Client: A phenylalanine on a helix stands out at this site on the DUF985 domain-containing protein from Chaetothyriales.

The target sequence is: MAPSADSIIATLNLTAHPEGGYFRETFRDDSSSPQQSRPASTLIYYLLRSTQFSALHRLDATEVWHFYAGTAALEVVELPVDGDGRVGPKVTRLGMRLEEGERPQCVVGKGTWFGARLAREGGGGEGEGERWALVGCTVAPGFLFEKFEMGSRERLLAEWPGCEDVVRELTRDG

The starting nanobody is: QVQLQESGGGLVQAGGSLRLSCAASGSKFRIYLMGWYRQAPGKQREFVAISVLGSTYYAGSVKGRFTISRDNAKNTVYLQMNSLEPEDTAVYYCNVKDPDGSYWGQGTQVTVSA

Backbone model:
């Protein structure tokens, strides 16, 4: 029997994240250069449950998502960084069903708008309620709220017309 | 451009309280992050507290003594500072973010006397 999302949140002491979901920072590498105040890397637990999504956001640093466990796979959705925004989104299925093309790692390059959602189909017939996924996220150089940007639906629709559906799904402006 | 109006600083004795406020105007978009940083003489500016849609975060040195709150209708953020210590003496800066950028107030002096 898989643990509930509530029990994971309690056990790992997770709190709500501005982008959606629940998180806790478990590591911040303060051994960076004396001339820089920014940590070399940071690491969090991140949990997403079926009623939530990770809203489109970006950082000035590379973020790697590592799948740990879940009753569902997670889709990492990136808005393309090249071209005129008419190309559709890049979707990576994060999970452990390797034969089905899932991979447990996803690298999001710095400056890329991205978000996440639980995979809609292929969730096994759990029948016991809420679906969830637990991942780790590393950021290098380390995460700073000063560098965190959340996406505006209006702005992202204007800049990425080829991604209308995911922009509407993964923003909270309206 | 987003304009910030800060208020609430001053001189207070140790153990006292102050409430800072910062009102933002002129944004064409939802302001998603509002917060406070501070800078003491001879030190780097440091994070104090932020409010981001539905969540708040605090520096360890102020947890339990400071409370950030936000009135989204007025685009105003507040910092309630209780149990002030001389080490809290600093210029406090309001910071806000919308999709167009990150904006900083001019700073408000808080001085805590022993």
């Amino acid at each position: 029997m898989a643990p509930s999302a509530d029990s994971i949140i309690a056990t790992l002491n997770l709190t709500a994240h501005p982008e959606g979901g629940y998180f806790r920072e478990t590591f911040r590498d303060d051994s960076s250069s004396p001339q820089q105040s920014r940590p070399a890397s940071t690491l969090i637990y991140y949990l997403l449950r079926s009623t939530q999504f990770s809203a489109l956001h970006r950082l000035d640093a590379t973020e790697v998502w590592h799948f740990y466990a879940g009753t569902a796979a997670l889709e990492v959705v990136e808005l393309p960084v090249d071209g005129d925004g008419r190309v559709g989104p890049k979707v990576t299925r994060l999970g452990m069903r390797l034969e089905e093309g899932e991979r447990p790692q996803c690298v999001v390059g710095k400056g890329t708008w991205f978000g996440a959602r639980l995979a809609r189909e292929g969730g096994g017939g759990e029948g016991e309620g809420e679906r969830w996924a637990l991942v780790g996220c590393t950021v290098a150089p380390g995460f700073l709220f000063e560098k965190f940007e959340m996406g505006s639906r209006e702005r992202l629709l204007a800049e990425w017309p080829g991604c209308e559906d995911v922009v509407r799904e993964l923003t909270r402006d309206g | 451009q987003v304009q910030l109006q800060e208020s609430g600083g001053g001189l207070v004795q140790a153990g006292g309280s102050l409430r800072l406020s910062c009102a933002a105007s002129g944004s064409k978009f939802r302001i998603y992050l509002m917060g406070w940083y501070r800078q003491a003489p001879g030190k780097q500016r440091e994070f104090v507290a932020i409010s981001v849609l539905g969540s708040t975060y605090y520096a360890g040195s102020v947890k339990g003594r400071f409370t950030i709150s936000r009135d989204n209708a007025k685009n105003t953020v507040y910092l309630q500072m209780n149990s002030l210590e001389p080490e809290d003496t600093a210029v406090y800066y309001c910071n806000v973010k919308d999709p167009d950028g990150s904006y900083w107030g001019q700073g408000t002096q808080v001085t805590v006397s022993a």

How do they meet?

Consultant: Numbering sequentially along each chain, that phenylalanine is target F145, and binder I50 and Y57 rest against it. Binder K97 hydrogen-bonds to the nearby backbone, while binder Y32 and L53 lie on target M150. All structures and binding changes here are computed predictions, not observations.

Client: Call the best design so far the template. What comes of a trial with R30Y in CDR1 and S55N in CDR2?

Consultant: The pair is expected to reduce affinity. Binder R30 has no stable contact to lose, and S55 only grazes target A16. The variant cannot be placed reliably, so the cause is unclear.

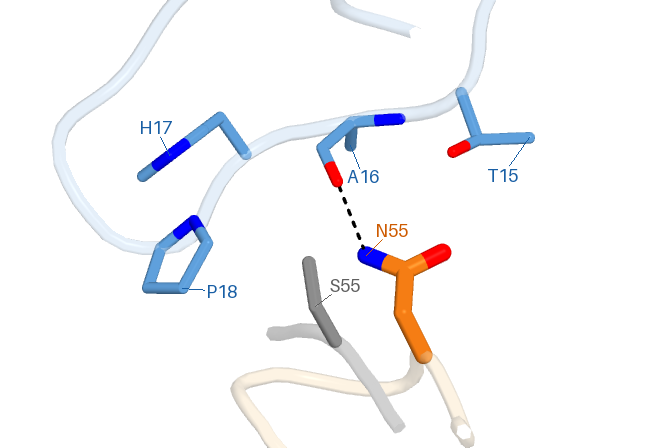
S55N near target T15, A16, H17 and P18, with the old side chain gray, the new one orange and target residues blue. These views use one predicted model apiece and draw its polar contacts as dashes; some don't hold up in repeat predictions, and the text doesn't count them.

Client: And Y32H in CDR1 with Y57D in CDR2?

Consultant: That underperforms in silico. Binder Y32 lies on target M150, while Y57 covers target P18, F23 and F145 and hydrogen-bonds to the A16 backbone. The new pose is uncertain, but a small, charged aspartate probably suits that nonpolar patch poorly.

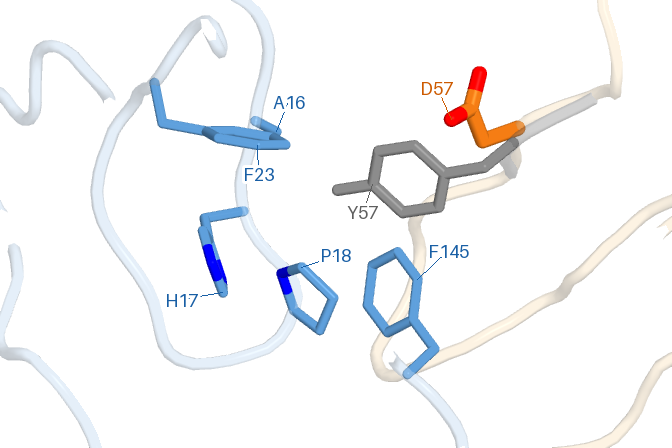
Y57D, overlaid on the template's pose, near target A16, P18, F23 and F145.

Client: What about R30Q with L53I in CDR2?

Consultant: It comes out behind in the prediction. Isoleucine branches nearer the backbone than leucine and might fit target M150 differently, but there is no dependable pose to show it.

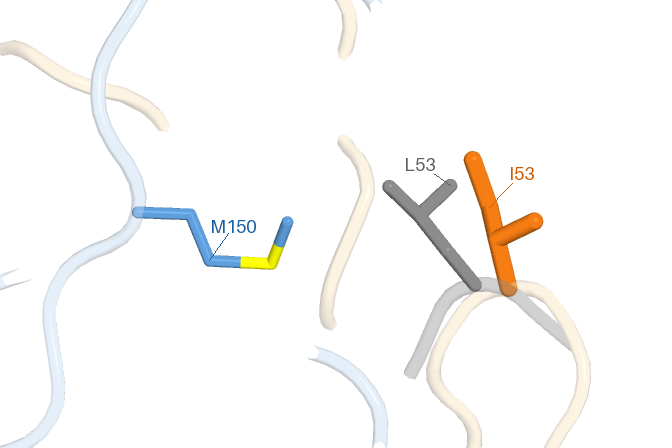
L53I, overlaid on the template's pose, beside target M150.

Client: Suppose L53I comes with R30A instead.

Consultant: Predicted affinity is about unchanged, so the template stays. Binder A30 brushes target G174, and I53 loses hold of target M150, suggesting that this particular contact is dispensable.

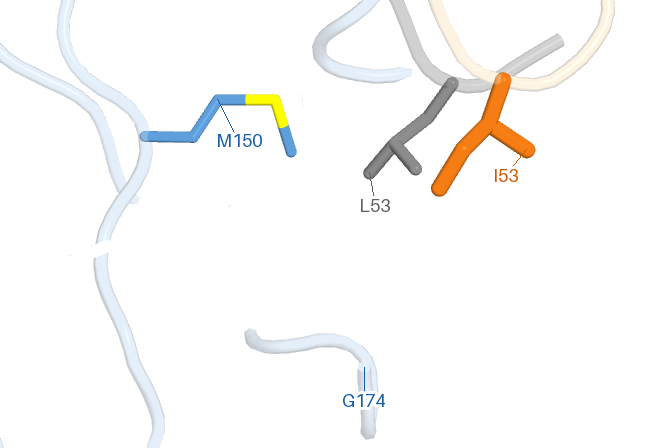
L53I with target M150 and G174.

Client: How does S55T fare with P99Y in CDR3?

Consultant: It is expected to enhance affinity greatly and becomes the template. Binder T55 skims target A16, as serine does. Where proline meets only target S152, Y99 spreads over M150, G151, S152 and D173. Binder R30 also gains a hydrogen bond to the target R172 backbone, and binder D100's backbone gains one to target R155. The broad ring is the likelier contributor, though the swaps arrive together.

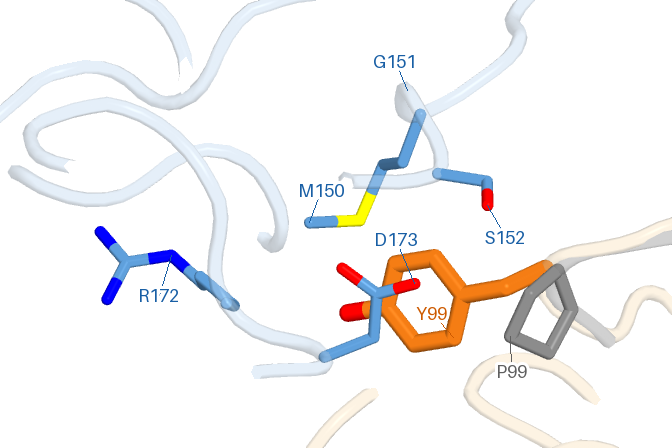
P99Y, with the old binder overlaid on the new pose, near target M150, G151, S152 and D173.

Client: What happens with Y32R plus K97L in CDR3?

Consultant: This is expected to be a far weaker binder. In the template, Y32 rests on target M150 and hydrogen-bonds to its backbone, while K97 bonds to the backbone of target F145, E146 and F148. No reliable pose emerges, but leucine's side chain cannot donate such bonds, and arginine lacks tyrosine's ring.

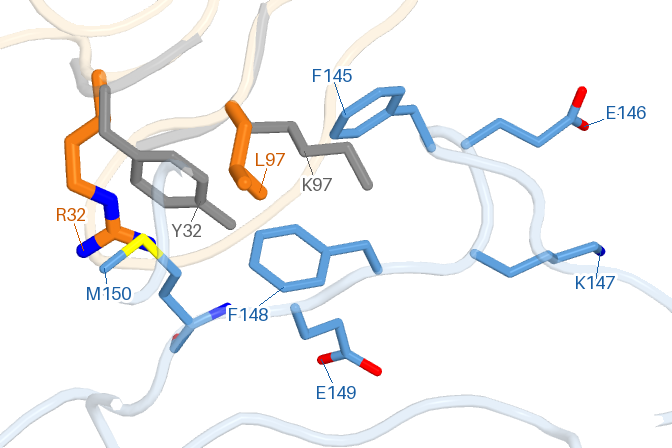
Y32R and K97L, overlaid on the template's pose, along target F145 through M150.

Client: And R30E alone?

Consultant: It outperforms in silico and is carried forward. Binder E30 has no lasting contact, giving up the bond to target R172. The pose shifts: binder F29, Y32 and L33 now meet target G174, P18 and F145, respectively. Binder Y32 and Y57 lose their hydrogen bonds to the target backbone, and Q44 leaves target S37. Any benefit seems indirect, perhaps through this repositioning.

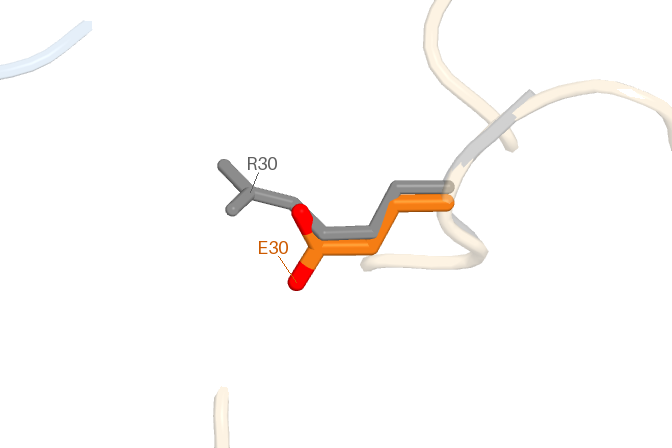
R30E, with the old binder overlaid on the new pose and no target residue close enough to draw.

Client: What does G101L do in CDR3?

Consultant: The prediction is essentially level, and the swap is not kept. Glycine has no regular partner, and leucine only grazes target R155. Binder F29 and D100 gain contact with target S152, without evident benefit.

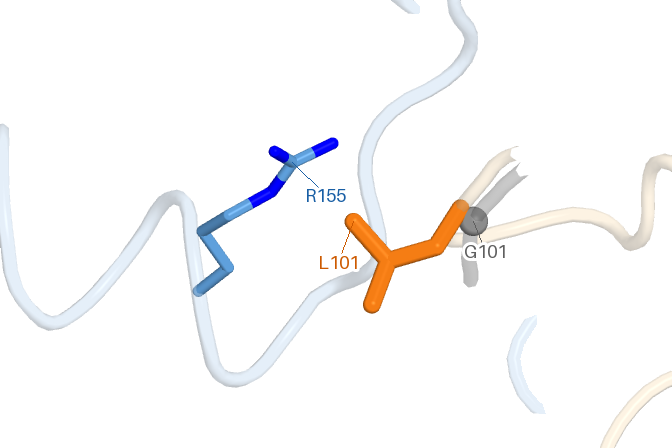
G101L beside target R155.

Client: How about V52A and L53E, both in CDR2?

Consultant: Together they come out ahead in the prediction, giving a new template. The smaller A52 keeps target P18 but releases F145, and E53 abandons leucine's contacts with target A16, H17 and P18. As the pose shifts, binder L33 reaches target P18, Y32 regains its bond to target M150, and Q44 returns to target S37. Binder F29 leaves target G174, and Y32 leaves target P18 and F148. Less nonpolar bulk here may let neighboring residues settle better.

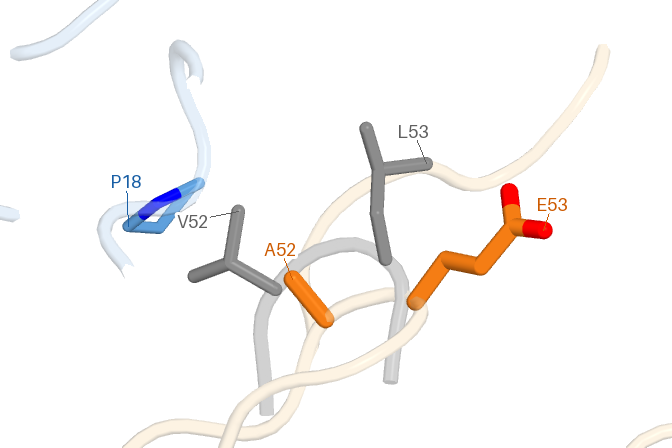
V52A and L53E, with the old binder overlaid on the new pose, near target P18.

Client: What if T55S and Y99P restore the starting residues?

Consultant: That is expected to reduce affinity sharply. Binder S55 still touches target A16 but lacks threonine's bond to that backbone and its contact with target P18. Binder P99 keeps target S152 and a backbone bond to R155, yet uncovers M150, G151 and D173. Both losses plausibly matter.

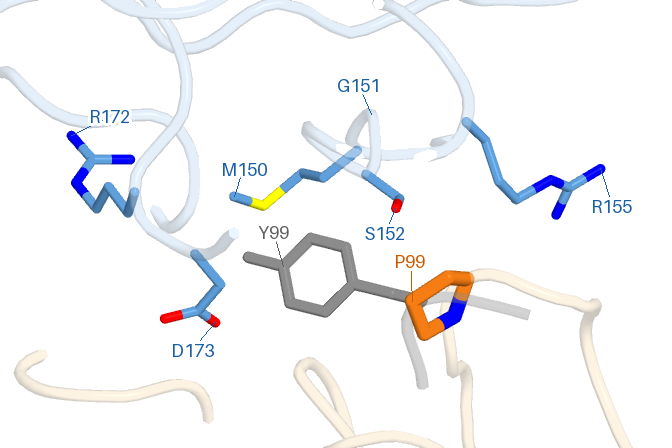
Y99P near target M150, G151, S152, R155 and D173.

Client: And Y32D with S102Y in CDR3?

Consultant: It falls far behind in the prediction, with no trustworthy pose. Binder S102 has no consistent contact, whereas Y32 holds target M150. Losing that ring is a plausible cause, though added bulk at binder position 102 could also hurt.

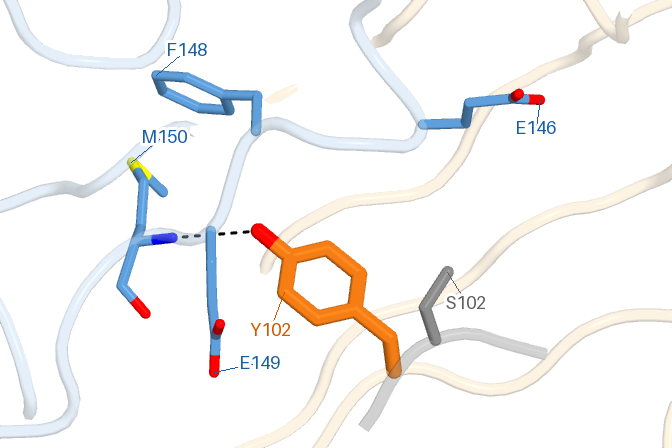
S102Y with target E146, F148, E149 and M150.

Client: What about L33V in CDR1 and I50V in CDR2?

Consultant: The pair underperforms badly in silico. Binder L33 and I50 both press on target P18; V33 scarcely reaches it, and V50 retains only target F145. Binder T55 also loses P18, and Y57 loses target T15. New contacts from binder E53 to target P18 and binder Y37 to target E146 do not compensate. The shorter side chains probably leave the proline poorly enclosed.

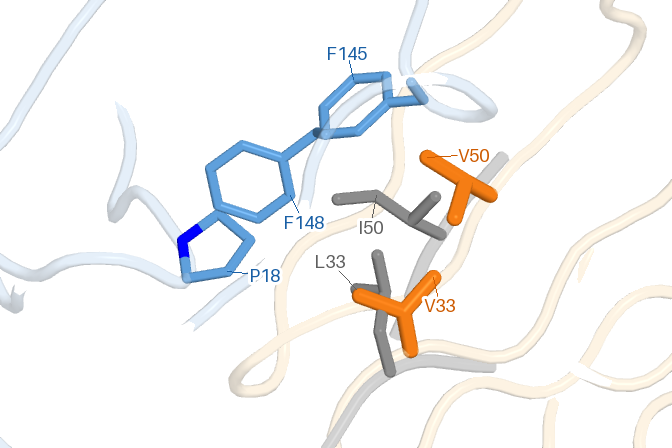
L33V and I50V around target P18, F145 and F148.

Client: How does Y32N do alongside D100Y in CDR3?

Consultant: A much weaker binder is expected. Binder N32 hardly reaches target M150, and Y100 lies against target R155 without aspartate's salt bridge. Binder K97 trades its bonds to target E146 and F148 for one to F145, and T55 loses its bond to target A16. Either swap could be responsible.

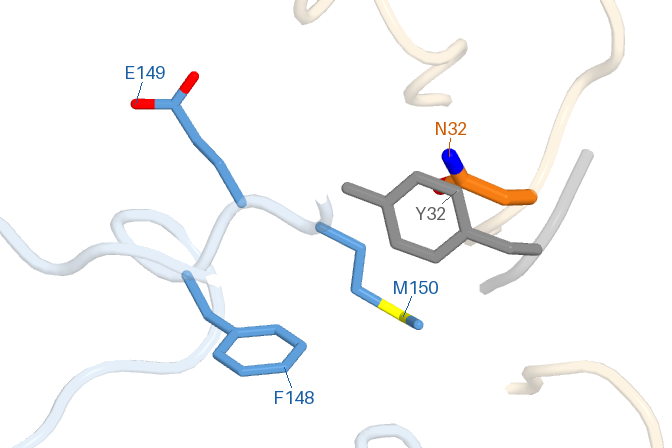
Y32N beside target F148, E149 and M150.

Client: And Y57F by itself?

Consultant: This swap is expected to reduce affinity. Tyrosine touches target T15, F23 and F145, but phenylalanine keeps only F145, although binder Y37 gains a bond to the target E146 backbone. Only the hydroxyl is removed, so it may help position the ring.

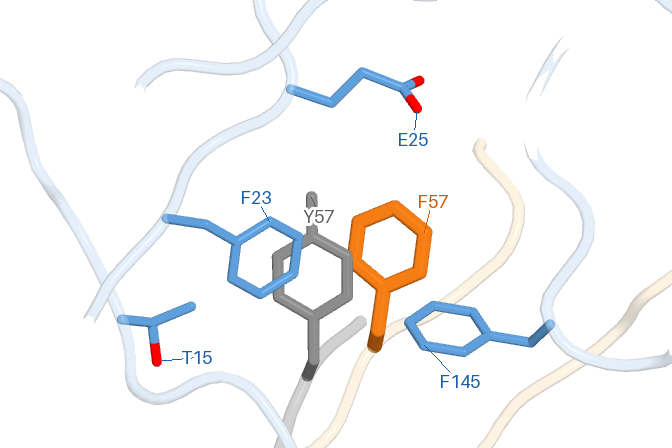
Y57F among target T15, F23, E25 and F145.

Client: What follows from G54N in CDR2 with Y99W?

Consultant: They roughly tie with the template in silico, so it stays. Binder N54 brushes target A16, as glycine does. Binder W99 covers tyrosine's patch and adds target R172, but loses the backbone bond to target R155. Another large aromatic appears acceptable here.

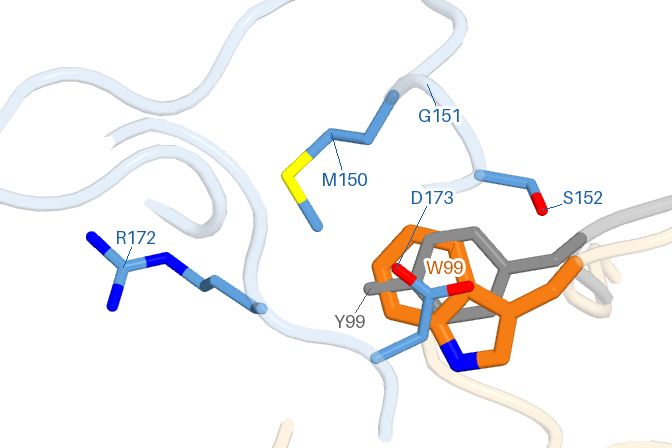
Y99W near target M150, G151, S152, R172 and D173.

Client: How about E30K with Y99P?

Consultant: That trial comes out behind in the prediction. Binder E30 grazes target R172 and D173, and K30 only D173. Proline again gives up target M150, G151 and D173, while binder L33 loses target P18 and T55 its bond to target A16. The missing ring is a likely factor, though the charge reversal may contribute.

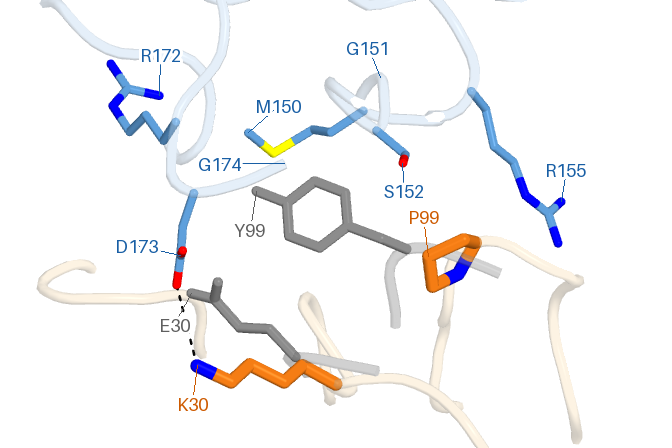
E30K and Y99P near target M150, S152, R172 and D173.

Client: And Y32F with D100E?

Consultant: They underperform in silico. Binder F32 touches target F148 and M150 but has no hydroxyl to bond with the M150 backbone. Binder E100 preserves the salt bridge to target R155, making the lost hydrogen bond the likelier explanation.

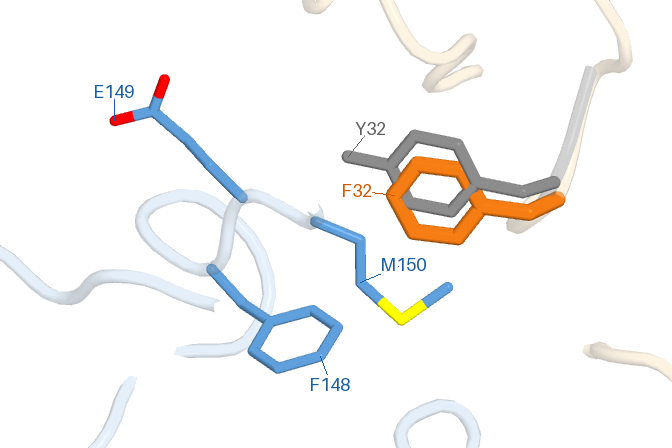
Y32F beside target F148, E149 and M150.

Client: Which design is best overall?

Consultant: The one carrying R30E, V52A, L53E, S55T and P99Y. It is expected to be a far stronger binder than the start, and its interface is modelled with confidence.

Its sequence is: QVQLQESGGGLVQAGGSLRLSCAASGSKFEIYLMGWYRQAPGKQREFVAISAEGTTYYAGSVKGRFTISRDNAKNTVYLQMNSLEPEDTAVYYCNVKDYDGSYWGQGTQVTVSA

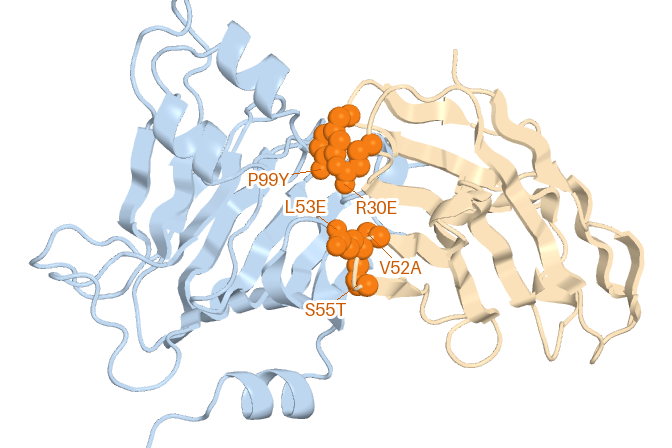
The whole final complex, with the target pale blue, the binder pale orange and side chains that differ from the start as orange spheres.

Client: So what does this target want from a binder?

Consultant: The predictions favor a large aromatic at binder position 99, spanning target M150 to S152 and D173. They favor tyrosine at binder 32 for target M150, and at binder 57 for target T15, F23 and F145. Around target P18, they prefer the binder's nonpolar L33 and I50, with T55 bonding to target A16. Binder K97 supplies hydrogen bonds to the target backbone, and an acidic residue at binder 100 pairs with target R155. Binder E30 and the A52/E53 pair seem to help indirectly.

Most of this rests on paired swaps, so individual roles remain inferences. Still, the predictions argue against returning to proline at binder 99, shortening 33 and 50 together, making 97 nonpolar, or replacing the tyrosines at 32 and 57, even with phenylalanine.